# A nanobody against the NDUFA2/B8 subunit

The target was the NADH:ubiquinone oxidoreductase NDUFA2/B8 subunit from Moesziomyces.

Target sequence: MSANALTRAFPKALKEVRLHLCQTGQASAGARKFLESNYKPIKQSNPDVPFLVREASGTPARAFARFERGVEKRVELDGLSSADVEKKIGELLSSSA

Starting nanobody, numbered sequentially rather than by an antibody scheme: QVQLVESGGGLVQAGGSLRLSCAASGFTVEDSDSHWYRQAPGKEREWVAAIIGRLGIKHYADSVKGRFTISRDNAKNTVYLQMNSLKPEDTAVYYCNVARSRYSSNVLNYWGQGTQVTVSS

Here is the predicted structure of the unmutated complex.
């Protein structure tokens, strides 16, 4: 049941999601595993919402959601397990301005 | 000036193969998220495949898994979609999409013009 927020229609107000992470660091391992496991269901359920990934050496894992009228929200993901990353991103995508 | 130029579409018999190309100019595909989408007449646009970021992690829609392969050649700044075991239901206009997240809220997001794939029975 816990992954259902990622497989449902996202709020209409949500315009894009960005995921930042380090390509090799252990603190981003949960975020990388989240990406490997969840990109497909996200895109199949919400193909028109960009889900964008930025890798940079040493970057703490973070996710950003941009909503209508320029509202942006952020969650810190560094050091989290893939399950905790999934929970935090699900909460982020379900939030409102 | 940024351009995405798709090529490789055409008419093919069921069971056949095609390779689509998406040549990018004005930015690099290596650090970008590259996708193929398709749209059949009267249907909503469907995501098909992605190759994500420098890590190059590949993802496929269930409808094409095992038959299609996304790849890229960073030296040629080109993204590919190898389509094998084609079925009539794969008939669609195929679009290349390449996007890059910037640190700020600005996103670079580019679409090609589309290339027609027609699979006859």
């Amino acid at each position: 049941m816990s992954a259902n927020a990622l497989t449902r229609a996202f709020p209409k107000a949500l315009k894009e999601v960005r995921l930042h992470l380090c390509q090799t660091g252990q603190a981003s391992a949960g975020a990388r595993k989240f990406l490997e496991s969840n990109y497909k269901p996200i895109k199949q359920s919400n193909p028109d919402v960009p889900f964008l990934v930025r890798e940079a050496s040493g970057t703490p894992a973070r996710a950003f959601a941009r909503f209508e009228r320029g509202v942006e929200k952020r969650v810190e993901l560094d050091g989290l397990s893939s399950a905790d990353v999934e929970k935090k991103i699900g909460e982020l995508l379900s939030s409102s301005a | 000036q940024v351009q995405l130029v798709e090529s490789g579409g055409g008419l093919v018999q069921a069971g056949g193969s095609l390779r689509l190309s998406c040549a990018a100019s004005g930015f690099t595909v290596e650090d970008s998220d590259s996708h193929w989408y398709r749209q059949a007449p009267g249907k909503e646009r469907e995501w098909v495949a992605a190759i994500i970021g420098r890590l190059g992690i590949k993802h496929y829609a269930d409808s094409v898994k095992g038959r299609f392969t996304i790849s890229r050649d960073n030296a040629k700044n080109t993204v590919y979609l190898q389509m094998n075991s084609l079925k009539p239901e794969d008939t669609a206009v195929y679009y290349c999409n390449v996007a890059r997240s910037r640190y700020s809220s600005n996103v670079l997001n580019y679409w090609g013009q589309g290339t027609q794939v027609t699979v006859s029975s």

All structures and binding effects described here were computed, not measured.

## The CDR3 and CDR2 loops

With S101→T in the binder's CDR3, predicted affinity was about the same as for the starting design, which remained the baseline, the best design so far. Serine had hydrogen-bonded to target R18 and touched target L52. Threonine lost the bond but lay against target R18, L52 and R54, so wider contact may have offset the loss.

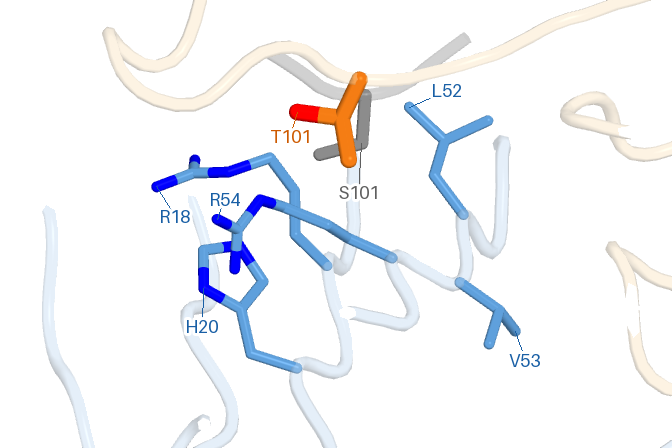
S101→T near target R18, L52 and R54, with the old side chain gray, the new one orange and target residues blue. Throughout, dashed lines are the polar contacts of just the one model drawn; the discussion ignores those that don't recur across predictions.

The K58→T mutant, in CDR2, was predicted to come out level with the baseline and was set aside. Neither side chain made a lasting contact with the target, which probably explains why removing the charge mattered little.

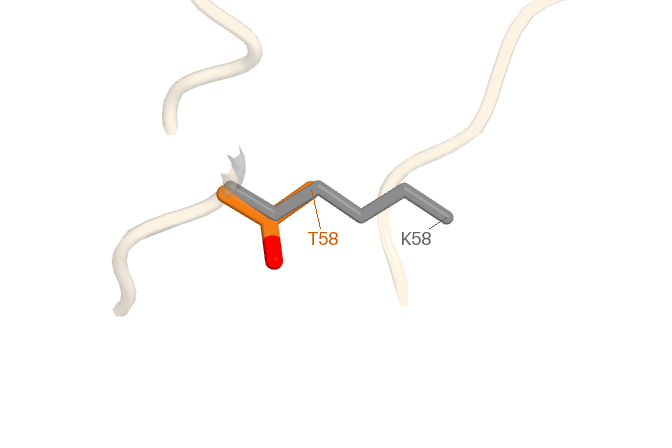
K58→T, with no target residue near enough to draw.

S105→A in CDR3 left computed binding flat and was not kept. Both residues only grazed target E16, R18, R66 and E72. Binder S101 lost its hydrogen bond to target R18, at no evident cost.

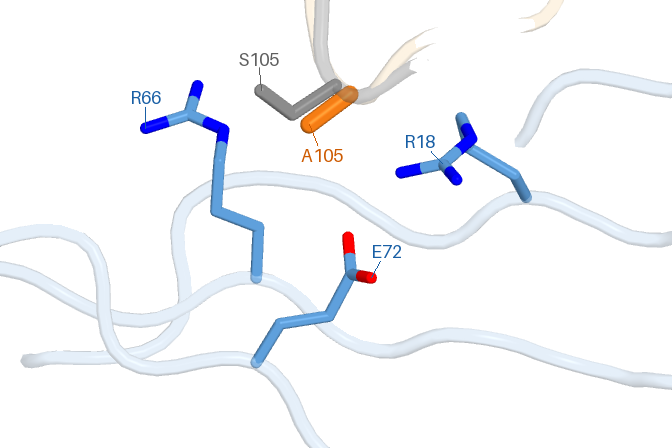
S105→A beside target R18, R66 and E72.

The L55→F mutant was modelled to bind about as tightly as the baseline, which stood. In CDR2, leucine had touched target Q23, R32 and E55 and made a backbone hydrogen bond to E55. Phenylalanine retained only Q23, so the contacts do not readily explain the tie.

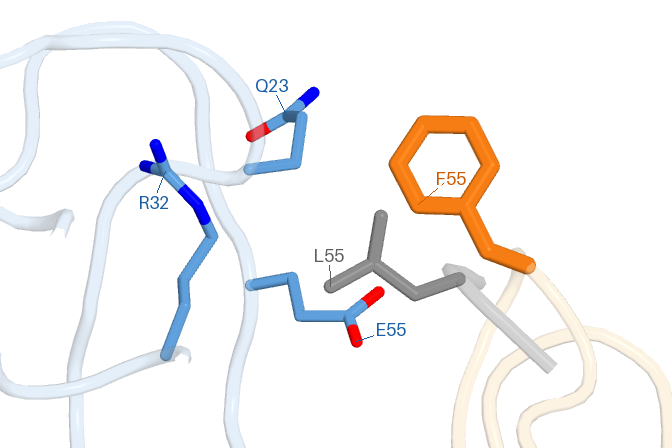
L55→F with target Q23, R32 and E55.

## Around target Y39 and R54

H35→V/I52→F/S105→D was expected to lower affinity sharply and was discarded. Binder H35 had hydrogen-bonded to target Y39, I52 had rested on target Y39 and V53, and S105 had made little contact. The mutant could not be placed reliably on the target, and no single replacement can be blamed.

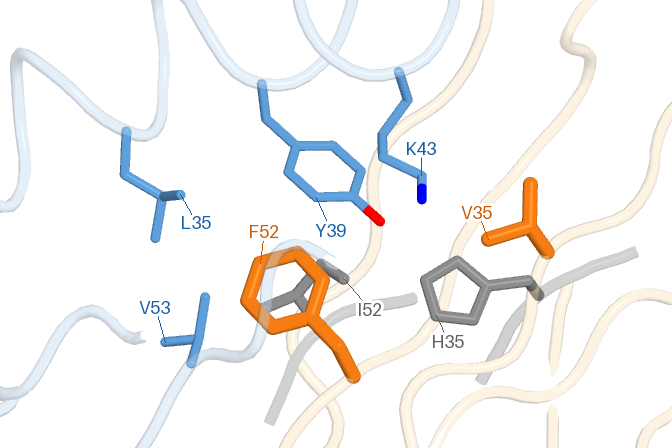
I52→F and H35→V with target L35, Y39, K43 and V53.

In this binder, I52→L boosted predicted binding and became the baseline. This CDR2 side chain kept its contact with target Y39 and exchanged V53 for L35 on the target's helix. Binder H59 also gained a hydrogen bond to the backbone of target L35. Since the two side chains are the same size, leucine's branching probably suited this hydrophobic patch better.

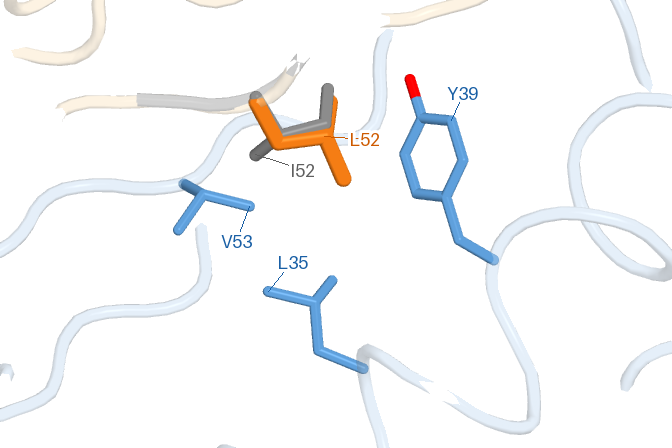
I52→L among target L35, Y39 and V53.

Once Y103→G was in CDR3, predicted affinity was lower, so tyrosine stayed. Its ring had leaned on target R54, which glycine scarcely reached, and binder S101 lost contact with target L52. The missing surface, perhaps with a looser loop, plausibly caused the decline.

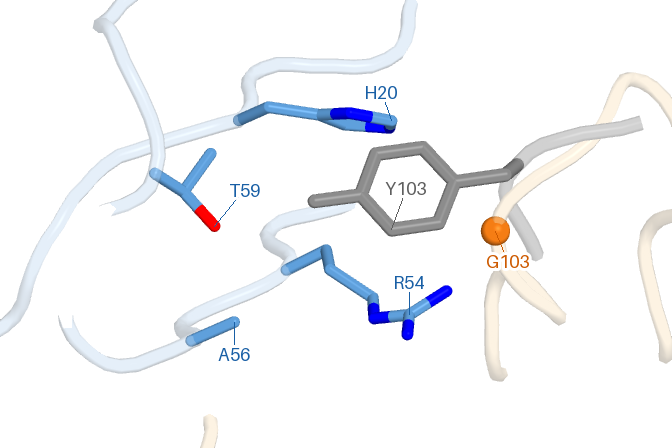
Y103→G near target H20 and R54.

H59→Y came out behind the baseline in the predictions and was dropped. This CDR2 histidine had bonded to the backbone of target L35 and touched target E36 and Y39, whereas tyrosine kept only Y39. Binder L52 and L55 also lost contacts, suggesting that the larger ring unsettled the loop.

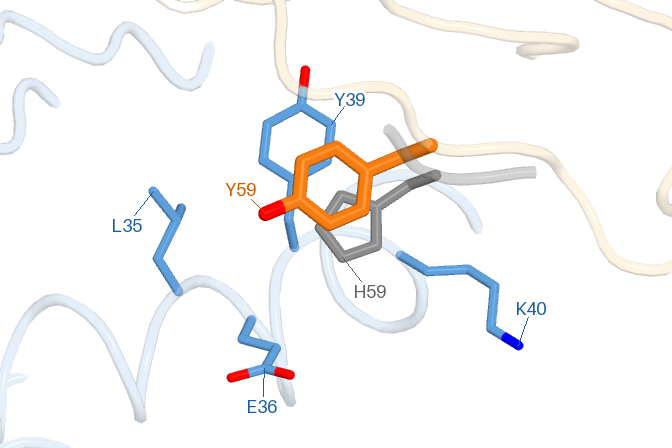
H59→Y against target L35, E36 and Y39.

H59→R sent computed binding down and was not kept. Arginine still touched target E36 and Y39, but lost the backbone bond and formed no salt bridge. The binder shifted, and its framework Y37 traded its hydrogen bonds to target K43 and P47 for one to the K43 backbone. Histidine's compact, hydrogen-bonding ring seemed to fit better than either longer side chain.

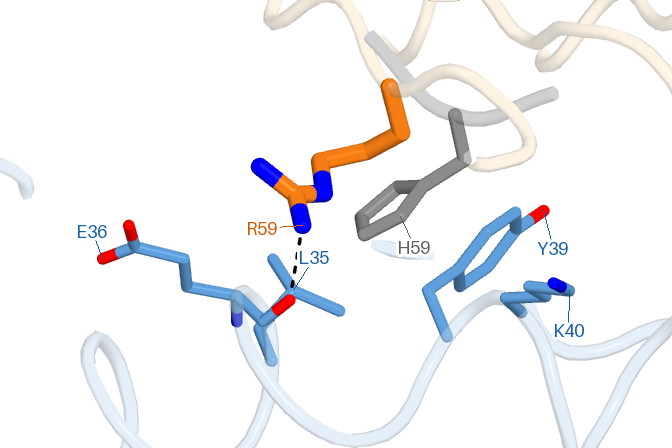
H59→R against target L35, E36 and Y39.

The L52→V/Y103→S/N109→W mutant was predicted to bind about as tightly as the baseline and was not adopted. Valine touched target V53 in place of L35, and S103 lost target R54. Tryptophan in CDR3 spread over target D48, V49 and P50, where asparagine had only brushed P50. Gains and losses may have cancelled, though their separate effects were unresolved.

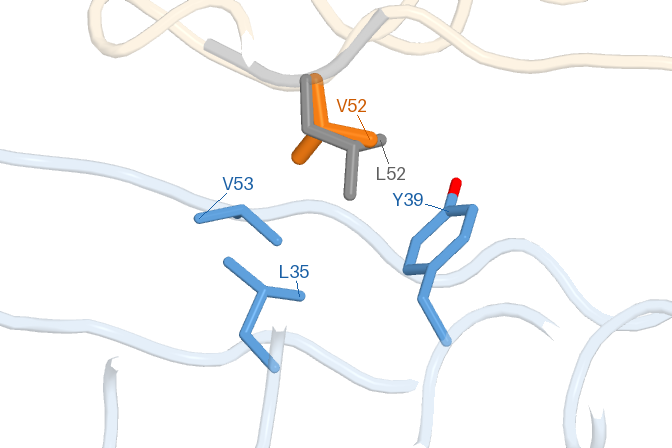
L52→V among target L35, Y39 and V53.

## The target's strands

S105→G was expected to raise affinity and joined L52 in the baseline. Serine had skimmed target E16, R18 and E72, while glycine made no persistent contact. Nearby, however, binder A99 reached target L52 and binder V107 reached target R18, although binder R100 approached the similarly charged target R54. As alanine had made no difference earlier, glycine's backbone freedom may have let CDR3 settle onto the strands.

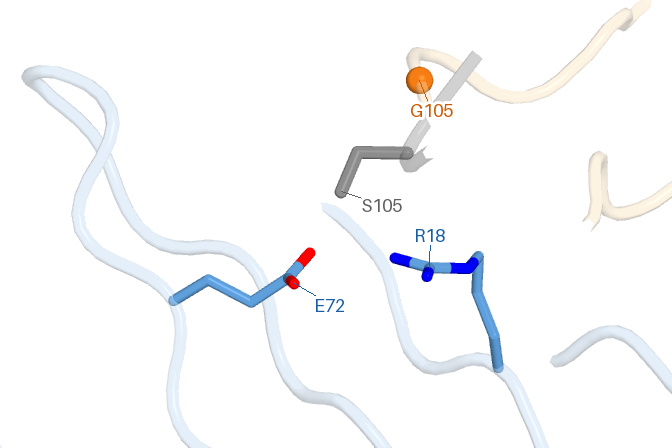
S105→G near target R18 and E72.

S101→F reduced modelled binding and was rejected. In this baseline, serine hydrogen-bonded to target R18 and H20. Phenylalanine covered target R18, L52 and R54 but could make neither bond, and binder A99 and Y103 each lost a contact. Unlike the small threonine, a bulky nonpolar ring seemed poorly tolerated here.

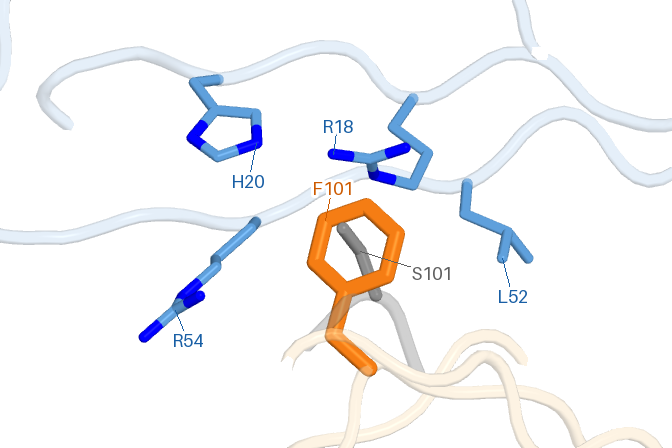
S101→F with target R18, H20, L52 and R54.

With D31→W/G53→R/V107→Y in the sequence, predicted affinity was far lower, and the baseline held. Tryptophan removed a CDR1 salt bridge to target R54 and found no stable partner. Arginine paired with target E55 but brought positive charge beside target R54, while tyrosine exchanged target R18 for P50. Poorer charge matching around target R54 is one possible cause, but the replacements were not separated.

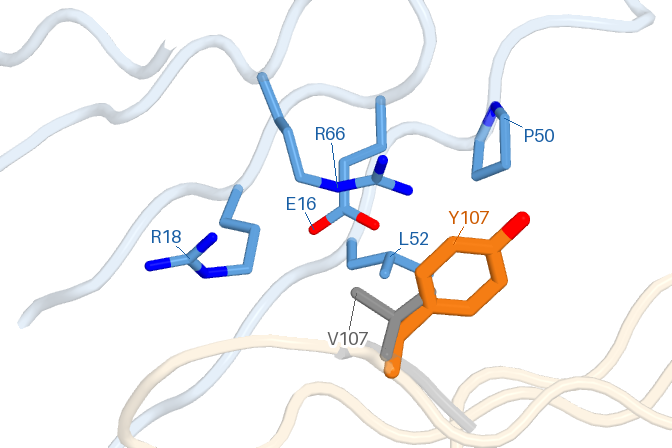
V107→Y with target E16, R18, P50 and L52.

G53→N, in CDR2, was predicted to fall behind the baseline and was left out. Glycine had hardly reached target E55, and asparagine added a hydrogen bond to the backbone of target V53. However, binder R54 moved its backbone bond from target E55 to Q23, and binder L55 traded target R32 for L21. The new bond apparently did not repay the rearrangement.

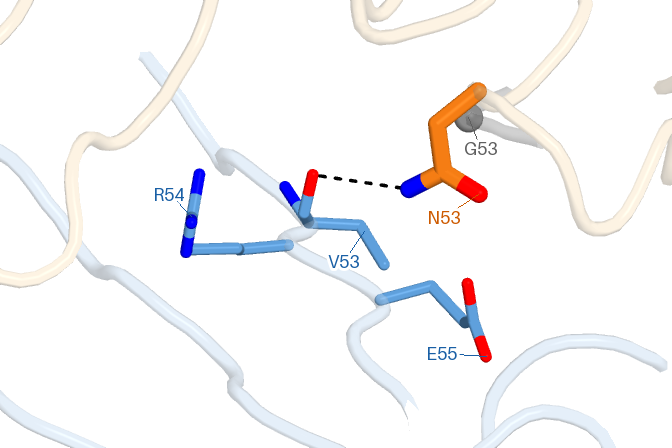
G53→N beside target V53, R54 and E55.

L52→W/L55→W/V107→L drove computed binding far down and was discarded. The original residues had touched target L35 and Y39, the patch around target Q23, and the strand surface around target R18, respectively. No dependable complex emerged for the mutant, so crowding by two tryptophans in CDR2 is only a guess.

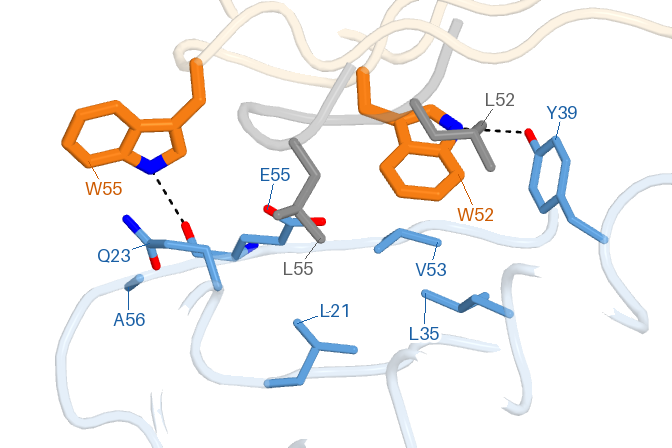
L52→W and L55→W with target Q23, L35, Y39 and E55.

The S101→E mutant was modelled to bind more tightly and became the baseline. Glutamate preserved serine's hydrogen bond to target H20, formed a salt bridge with target R18 and added a backbone hydrogen bond to target R54. Threonine and phenylalanine had also widened contact without benefit, so the negative charge facing this basic patch was the likely advantage.

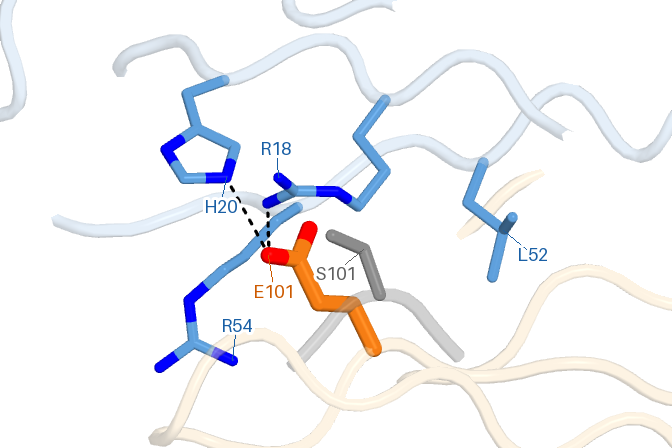
S101→E with target R18, H20, L52 and R54.

R54→F/A99→L/N106→R was expected to raise affinity, and all three replacements entered the baseline. Phenylalanine kept the CDR2 backbone bond to target E55 and also lay against that residue. In CDR3, leucine extended alanine's contact with target L52 to P50. Arginine met target R66 despite their like charges, where asparagine had lacked a steady partner, and binder G105 gained a backbone bond to target R18. Broader packing may explain the gain, but no one replacement can claim it.

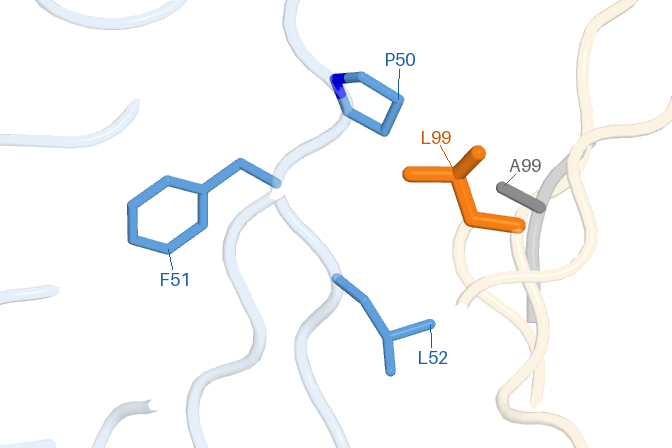
A99→L beside target P50, F51 and L52.

V107→I did not appreciably alter predicted binding, so valine stayed. Valine had touched target E16 and R18, with a backbone hydrogen bond to E16. Isoleucine additionally reached target P50 and L52 but lost that bond, perhaps an even trade.

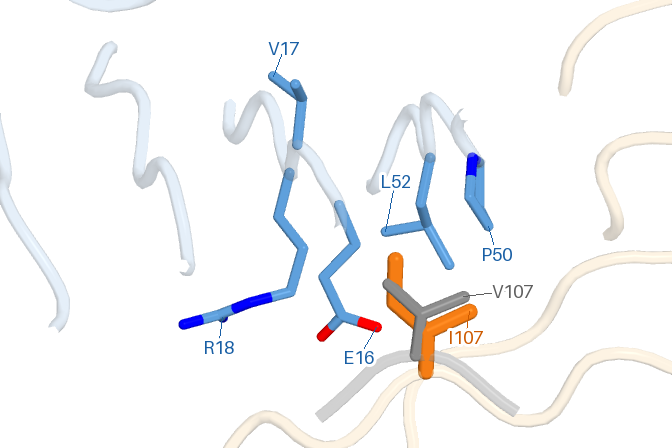
V107→I with target E16, R18, P50 and L52.

## The whole interface

The best design carried I52→L/R54→F/A99→L/S101→E/S105→G/N106→R. It was predicted to bind far better than the start, with a confidently modelled interface.

Final sequence: QVQLVESGGGLVQAGGSLRLSCAASGFTVEDSDSHWYRQAPGKEREWVAAILGFLGIKHYADSVKGRFTISRDNAKNTVYLQMNSLKPEDTAVYYCNVLRERYSGRVLNYWGQGTQVTVSS

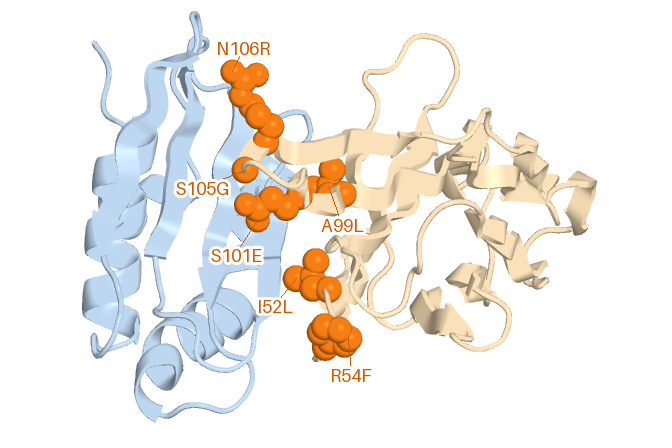
The final complex, with the target pale blue, the binder pale orange and side chains that differ from the start as orange spheres.

Along the target's helix, the predictions favored moderately sized side chains: binder L52 against target L35 and Y39, and binder H59 bonding to the helix backbone. Binder H35, Y37, W47, A50, I57 and D62 supplied further contacts there, though none was varied alone. Binder D33 held target V53, while binder F54 and L55 made backbone bonds to target E55.

On the strands, the predictions favored an acidic residue at binder position 101, facing target R18 and H20, along with glycine at binder positions 53 and 105 and tyrosine over glycine at 103. Valine and isoleucine served about equally at 107. Binder F54, L99 and R106 were supported only as a group.

The predictions disfavored tyrosine or arginine at binder position 59, phenylalanine at 101 and asparagine at 53. Combinations that put an aromatic ring at 52, or removed D31 while adding arginine at 53, fared worst, although individual blame remained uncertain.